Reshaping an antibody Fv against a KH domain protein

The target is a KH type-2 domain-containing protein from Pentapetalae, possibly a single domain of it: MHKEAVKRPWDEDPFTLTEEVMKNISLEVVREKLLDHVHQEIPYNIEHRLVDWKELRDSSLRIEQHFITPKMSQRKILVGKKGSKIGRIGLEANEELRSIFKRNVHLILMVRLKS

The starting Fv: VH: EVQLVQSGAEVKKPGASVKVSCKASGYTSSIYLMYWVRQAPGQGLEWIGEILTKLGLTNFNEKFKSRATLTVDTSTSTAYLELSSLRSEDTAVYYCARKSSLAYWGQGTLVTVSS VL: DIQMTQSPSSLSASVGDRVTITCKASQNIQGYLAWFQQKPGKAPKGLIYSASLLQSGVPSRFSGSGSGTDFTLTISSLQPEDFATYYCQQAGSYPRTFGQGTKVEIK

Co-folded model of the target and the binder:
Amino acid sequence: MHKEAVKRPWDEDPFTLTEEVMKNISLEVVREKLLDHVHQEIPYNIEHRLVDWKELRDSSLRIEQHFITPKMSQRKILVGKKGSKIGRIGLEANEELRSIFKRNVHLILMVRLKS
Amino acid sequence: EVQLVQSGAEVKKPGASVKVSCKASGYTSSIYLMYWVRQAPGQGLEWIGEILTKLGLTNFNEKFKSRATLTVDTSTSTAYLELSSLRSEDTAVYYCARKSSLAYWGQGTLVTVSS
Amino acid sequence: DIQMTQSPSSLSASVGDRVTITCKASQNIQGYLAWFQQKPGKAPKGLIYSASLLQSGVPSRFSGSGSGTDFTLTISSLQPEDFATYYCQQAGSYPRTFGQGTKVEIK
């Protein structure tokens, strides 16, 4: 009933998450928080990219992701009044990712308008 | 919004097993942590463990590790806690909860263990 | 295991009172502390996460503060619906552990 965790040849713990798996999880979690806060006006397939991924000296993760919207109206919906919606999405995703990855996370979300 | 609906109350004899279900509904990702917590009558809350869905990775409170099994059926969005070798001390309300902040809780499942 | 000690175990208060509940961790948990409200016969409801961040839909009269080992939940003006038991919970180390609860009663 459960999938085997991704293994690397040198890992002694079969449940260690690979960087590739962690990147995918980070996108899925952020997308969930997006959908929790923004409903019918945003396409299911909104462009969403992982832009940066760094492990810092204290073992925390710096993760930067962008949403790219084709319309200004969609950007305004995602950002919310005074950035309140994108900020809430970021805070909730950050806490979830910390719990999954078992380390501090510094998640940065940006909303960009398509050229 | 996320809702967690649990299976109904159970009455068991010592030595038996119980399997509690927790069905998630709402717009959620396919990969998340589901938490299990219990509360004995008149007592506080006790964390049993967690499962990262899709990947099947688990962490347990050591107290339960030998007797508890956590699974998820992703096709029905249903998580399961199975607890074996039941004792009278296992009489409690069993809860599933979602999000690292434990923001969403099921309604609880009373399991009564008596001879 | 990290022990979470709440103070007081119970208190009596009137509508409009300022209520303060403390939670002390036996080890540093940074800011990984949540607060929950539970009414009799109901599941707990999340109030605060990451020590000070308000859950969606929770009234602004609830606030949380602290870091490290000492944490506080404050209700600035108690309302009739706030009479309940409150729990803290740490997620800084496994296993996750809860405080013993603080019962807030009408008086």

The site is mostly helical, spanning target residues V21 to H37 and R88 to I100, with loops contributing F15, L17 and K102 to N104. H: and L: mark the binder's heavy and light chains, target residues have no prefix, and numbering is sequential along each chain. Every structure and outcome here is a model's prediction, untested by experiment.

The first mutant combines H:L57R in CDR-H2, where the leucine rests on F15, with L:L53Y in CDR-L2, where it rests on L91. With both, the complex is predicted to form more readily, and this becomes the working design. The pose shifts, both contacts persist, and the arginine hydrogen-bonds to the I100 backbone. That bond may help despite the like charge of nearby K102, though the tyrosine could contribute too.

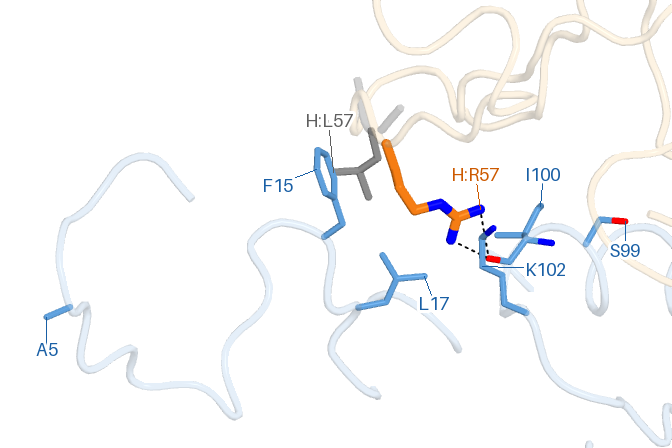
H:L57R near F15, I100 and K102, with the old side chain gray, the new one orange and target residues blue. Each close-up shows one of several predicted models, with close polar atoms joined by dashes; a bond that most other predictions lack is treated as absent in the text.

Next come L:Y32F, L:Y53E, L:A91K and L:G92S. L:Y53 touches L91, and the others hydrogen-bond to R98, the last two through their backbones. Were the binder to take these on, the expected result would be a large loss of binding. No reliable pose emerges, so I can only suspect the missing hydroxyl, the lysine near R98 or the acid against L91.

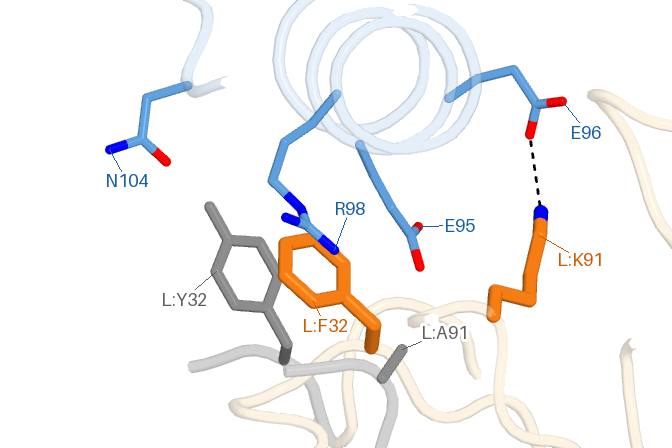
L:Y32F and L:A91K with E95, R98 and N104.

Now take H:K54R, H:K99G and L:A91N. H:K54 has no steady partner, H:K99 in CDR-H3 bridges E32 and D36 while sitting near K33, and L:A91 bonds to R98. The modelled affinity trails that of the working design. The arginine pairs with E28 and the asparagine adds a bond to E95, but the glycine forfeits the lysine's salt bridges and L:G92 releases R98. These losses may outweigh the gains.

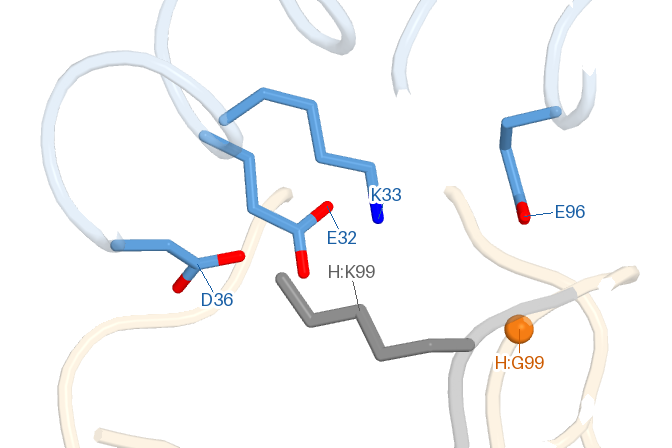
H:K99G with E32, K33, D36 and E96.

The same H:K99G and L:A91N now accompany H:N59D, at an asparagine that hydrogen-bonds to K102. The predicted binding call is a gain, and all three enter the working design. H:D59 makes a salt bridge with K102, and L:N91 keeps the backbone bond to R98. Comparison with the previous mutant points to the new charge pair, although H:K54R is also absent here.

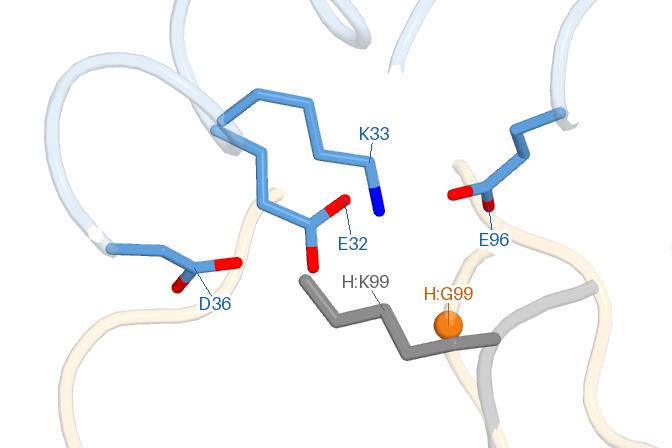
H:K99G beside E32, K33, D36 and E96.

The next mutant carries H:Y32N, H:K54R, H:L55V and L:P95V. H:Y32 in CDR-H1 grazes E96, H:L55 brushes L17, V21 and I25, and the other two have no steady contact. In a word, the prediction is better, and all four are carried forward. H:N32 settles against E28 and V29, bonding to the E28 backbone and E32. H:R54 lies along N24 and I25 and pairs with E28, H:V55 meets L17, and L:V95 stays uninvolved. L:Y94 also gains bonds to R98 and the R103 backbone. A closer fit to the acidic helix is plausible, but no replacement is isolated.

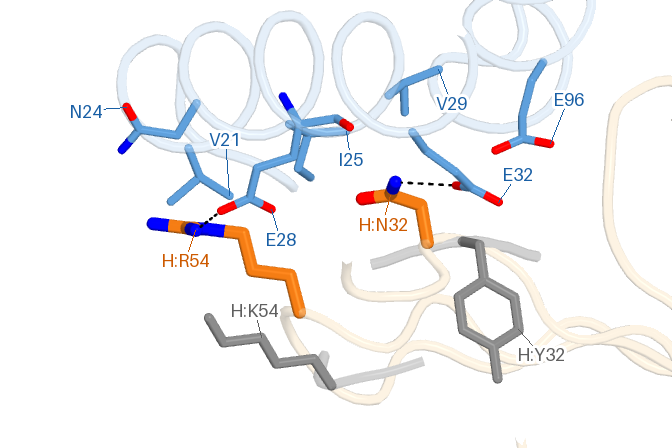
H:Y32N and H:K54R with N24, I25, E28, V29 and E32.

H:S29H and H:E50V alter residues that skim L35 and K102, while H:N32Q lengthens the amide on E28, V29 and E32. Together they leave predicted binding about the same, and the working design stays. The glutamine keeps a similar hold on the helix and the other two make no steady contact, so little seems to be traded.

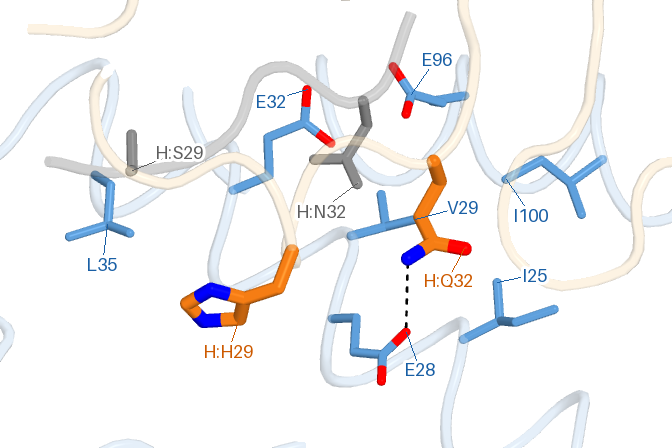
H:N32Q and H:S29H with E28, V29, E32 and L35.

H:S100R replaces a serine bonded to E95 and the E92 backbone, and L:N91L an asparagine bonded to R98 and S99. With these, the complex is expected to form far less readily. The arginine pairs with E92, but the serine's bonds go, as does the bond to S99. Small polar groups may fit here better than a long cation or a hydrocarbon.

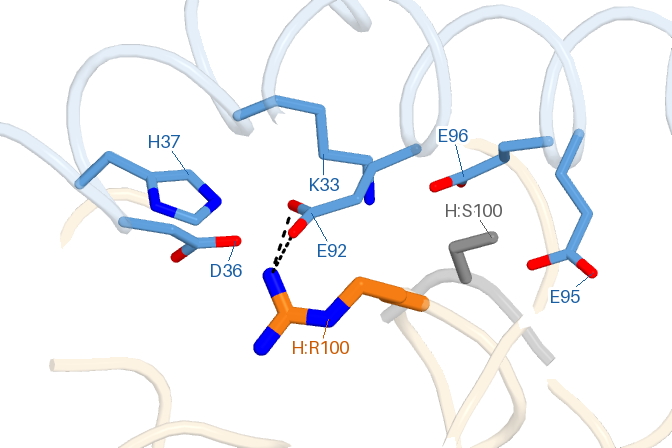
H:S100R with E92, E95 and E96.

H:N32Y, H:R54K and H:R57L restore starting residues, replacing those that grip E28, E32 and the I100 backbone. The predicted result is a loss of binding. The pose moves, the tyrosine and lysine find no steady partner, and the leucine lies against D13, F15 and L17. The lost polar contacts probably matter as a group.

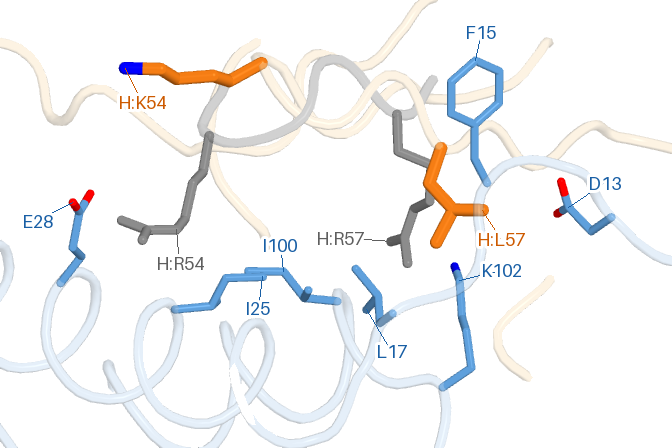
H:R57L and H:R54K with F15, L17, E28 and I100.

Consider H:R98Y, H:S101R, L:Y32Q and L:Y94E. H:R98 bridges E32 and D36, H:S101 bonds to E95, L:Y32 holds R98 and N104, and L:Y94 spans R98, S99, K102 and R103. The computed affinity falls far below the working design's. H:Y98 only hydrogen-bonds and leans on E32, H:R101 pairs with E92 but approaches K33, L:Q32 keeps just R98, and L:E94 scarcely reaches K102. Several anchors seem to weaken at once.

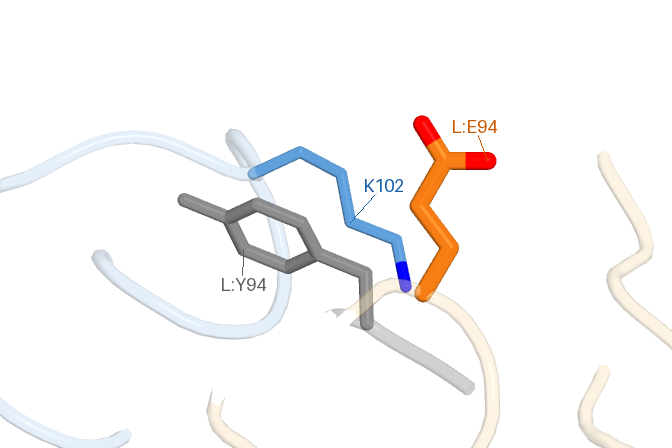
L:Y94E near K102, with the old binder laid onto the new pose.

H:R54F, H:S101N and L:Y32W change the partners of E28, of E95, and of R98 and N104, respectively. The modelled call is a loss. In a shifted pose, the phenylalanine touches V21, the asparagine hardly meets E95, and the tryptophan lies on E95 and R98 without hydrogen bonds. Ring contact apparently fails to repay the polar interactions.

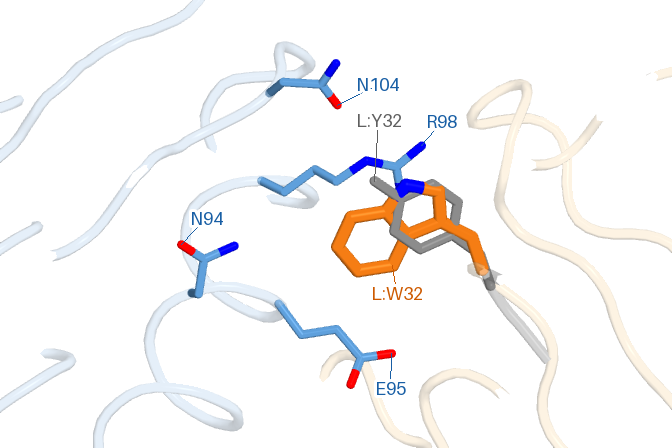
L:Y32W with E95, R98 and N104.

H:S30V and H:G56S alter residues that graze E32 and F15, and H:L52G removes a leucine lying against L17 and I100. The prediction, in short, is much worse. None of the new residues holds the target, the pose shifts, and H:R54 swaps E28 for E32. Emptying the hydrophobic contact is my likeliest explanation.

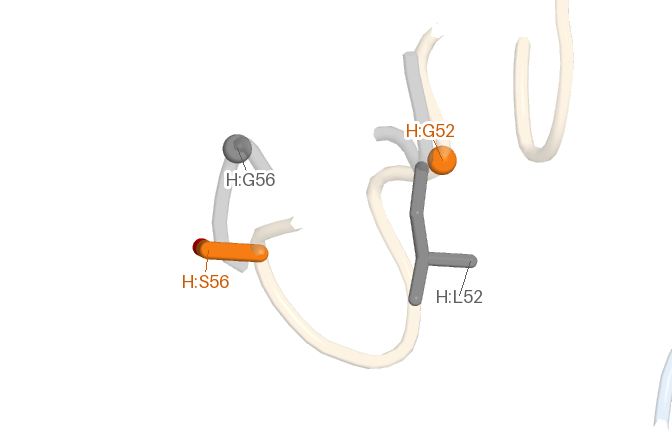
H:L52G and H:G56S, with the old binder laid onto the new pose and no target residue close enough to draw.

H:R57H changes the arginine on F15 and the I100 backbone, and L:Y94S the CDR-L3 tyrosine spanning R98 to R103. They make predicted binding much weaker. The pose moves, the histidine keeps only F15, and the serine just skims K102. Both look too short to hold this end of the site.

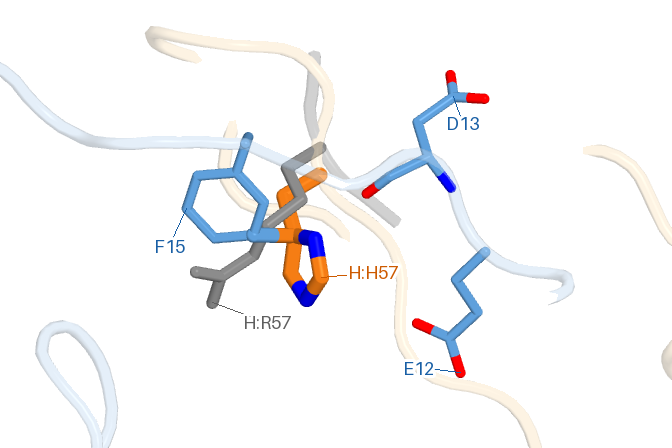
H:R57H near E12, D13 and F15, with the old binder laid onto the new pose.

Then come H:S30R, H:L52R, H:Y104G and L:Q55M. H:L52 covers L17 and I100, while the others brush E32, D36 and H37, and R88 and E92, respectively. The complex is predicted to form far less readily. H:R30 pairs with E28, H:G104 disengages and L:M55 remains marginal. H:R52 bonds to the I100 backbone but leaves L17, and H:R57 loses its own bond there. A charge may suit this hydrophobic spot poorly.

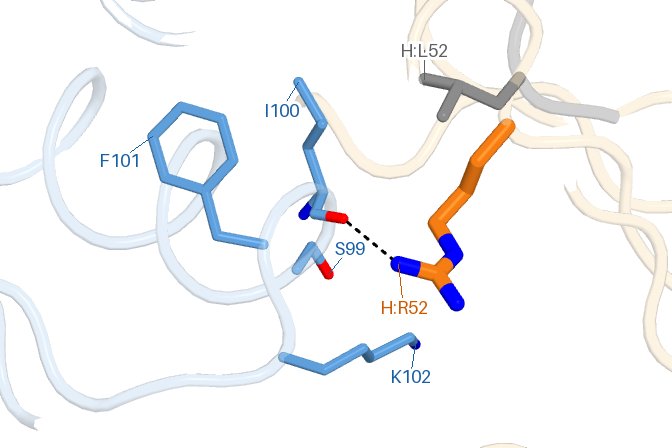
H:L52R near S99, I100 and K102, with the old binder laid onto the new pose.

H:S29Y enlarges a serine grazing L35, and H:S100D puts a charge on the serine bonded to E92 and E95. The expected result is a large loss of binding. The model finds no dependable pose. An aspartate among glutamates should be repelled, though the bulky tyrosine may share the blame.

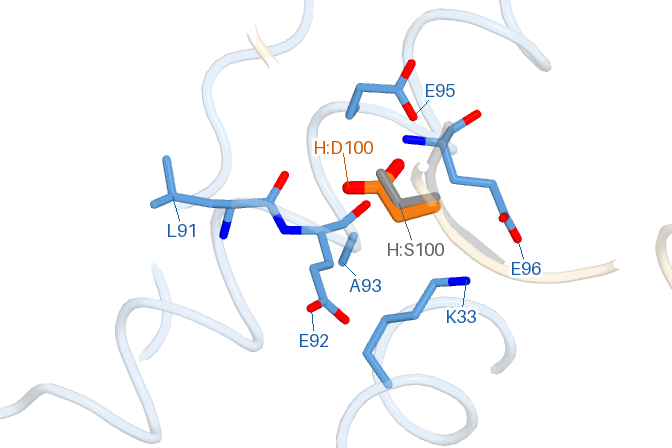
H:S100D among E92, E95 and E96, with the mutant laid onto the earlier design's pose.

H:I31R, H:L52F, H:R54Y and H:G99A come together. H:I31 skims E32, H:L52 touches L17 and I100, H:R54 pairs with E28, and H:G99 lies near K33 and E96. The modelled affinity trails the working design's. H:R31 takes over E28, H:F52 adds I25, H:Y54 touches V21 and H:A99 stays marginal. These local contacts do not explain the drop, but bonds to E95, R98 and N104 disappear elsewhere.

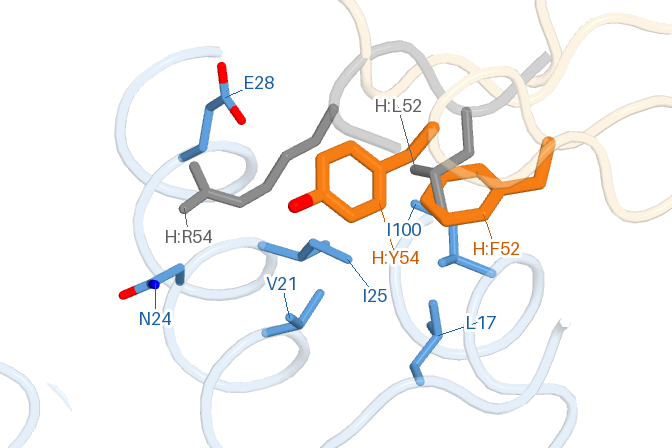
H:R54Y and H:L52F with L17, V21, I25, E28 and I100.

H:S101Q and L:Y94Q replace the serine on E95 and the tyrosine spanning R98 to R103. The predicted call is a loss. H:Q101 keeps E95 and adds bonds to K33 and the E92 backbone, whereas L:Q94 retains only K102. The missing ring is the likelier cost.

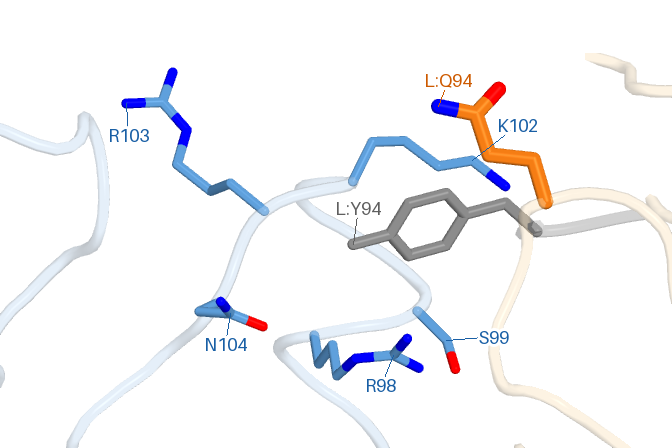
L:Y94Q with R98, S99, K102 and R103.

The best design is therefore the fifth mutant, carrying H:Y32N, H:K54R, H:L55V, H:L57R, H:N59D, H:K99G, L:L53Y, L:A91N and L:P95V. It is predicted to bind far better than the start, with a confidently modelled interface: VH: EVQLVQSGAEVKKPGASVKVSCKASGYTSSINLMYWVRQAPGQGLEWIGEILTRVGRTDFNEKFKSRATLTVDTSTSTAYLELSSLRSEDTAVYYCARGSSLAYWGQGTLVTVSS VL: DIQMTQSPSSLSASVGDRVTITCKASQNIQGYLAWFQQKPGKAPKGLIYSASYLQSGVPSRFSGSGSGTDFTLTISSLQPEDFATYYCQQNGSYVRTFGQGTKVEIK

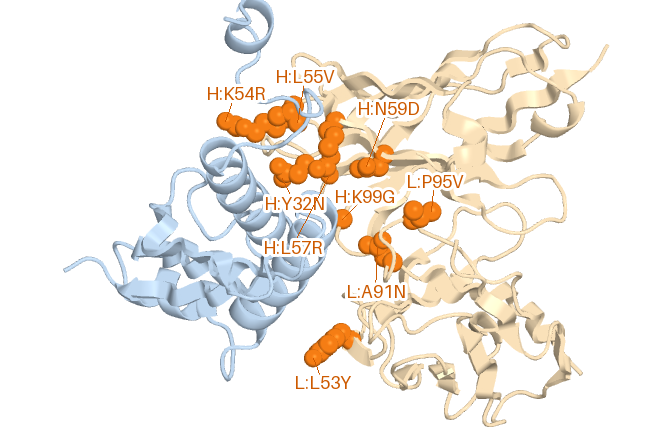
The whole final complex, target pale blue and binder pale orange, with side chains that differ from the start as orange spheres.

Since replacements always came in groups, preferences at single positions remain inferences. Along the acidic helix, the predictions favor arginines at H:54 and H:98 for E28, E32 and D36, with an amide at H:32. They favor hydrophobic cover for L17 and I100 from H:L52 and H:V55, an arginine at H:57 reaching the I100 backbone, and an acid at H:59 for K102. Small hydroxyls at H:100 and H:101 suit E92 and E95. On the light chain, tyrosines at L:32 and L:94 offer both a ring and a hydrogen bond to R98, while L:N91 bonds to S99 and L:Y53 covers L91.

The predictions disfavor mutants that put either charge at H:100, glycine or arginine at H:52, or an aromatic at H:54, and those that give up L:Y32 or L:Y94. A new salt bridge is not enough when established hydrogen bonds and packing are lost with it.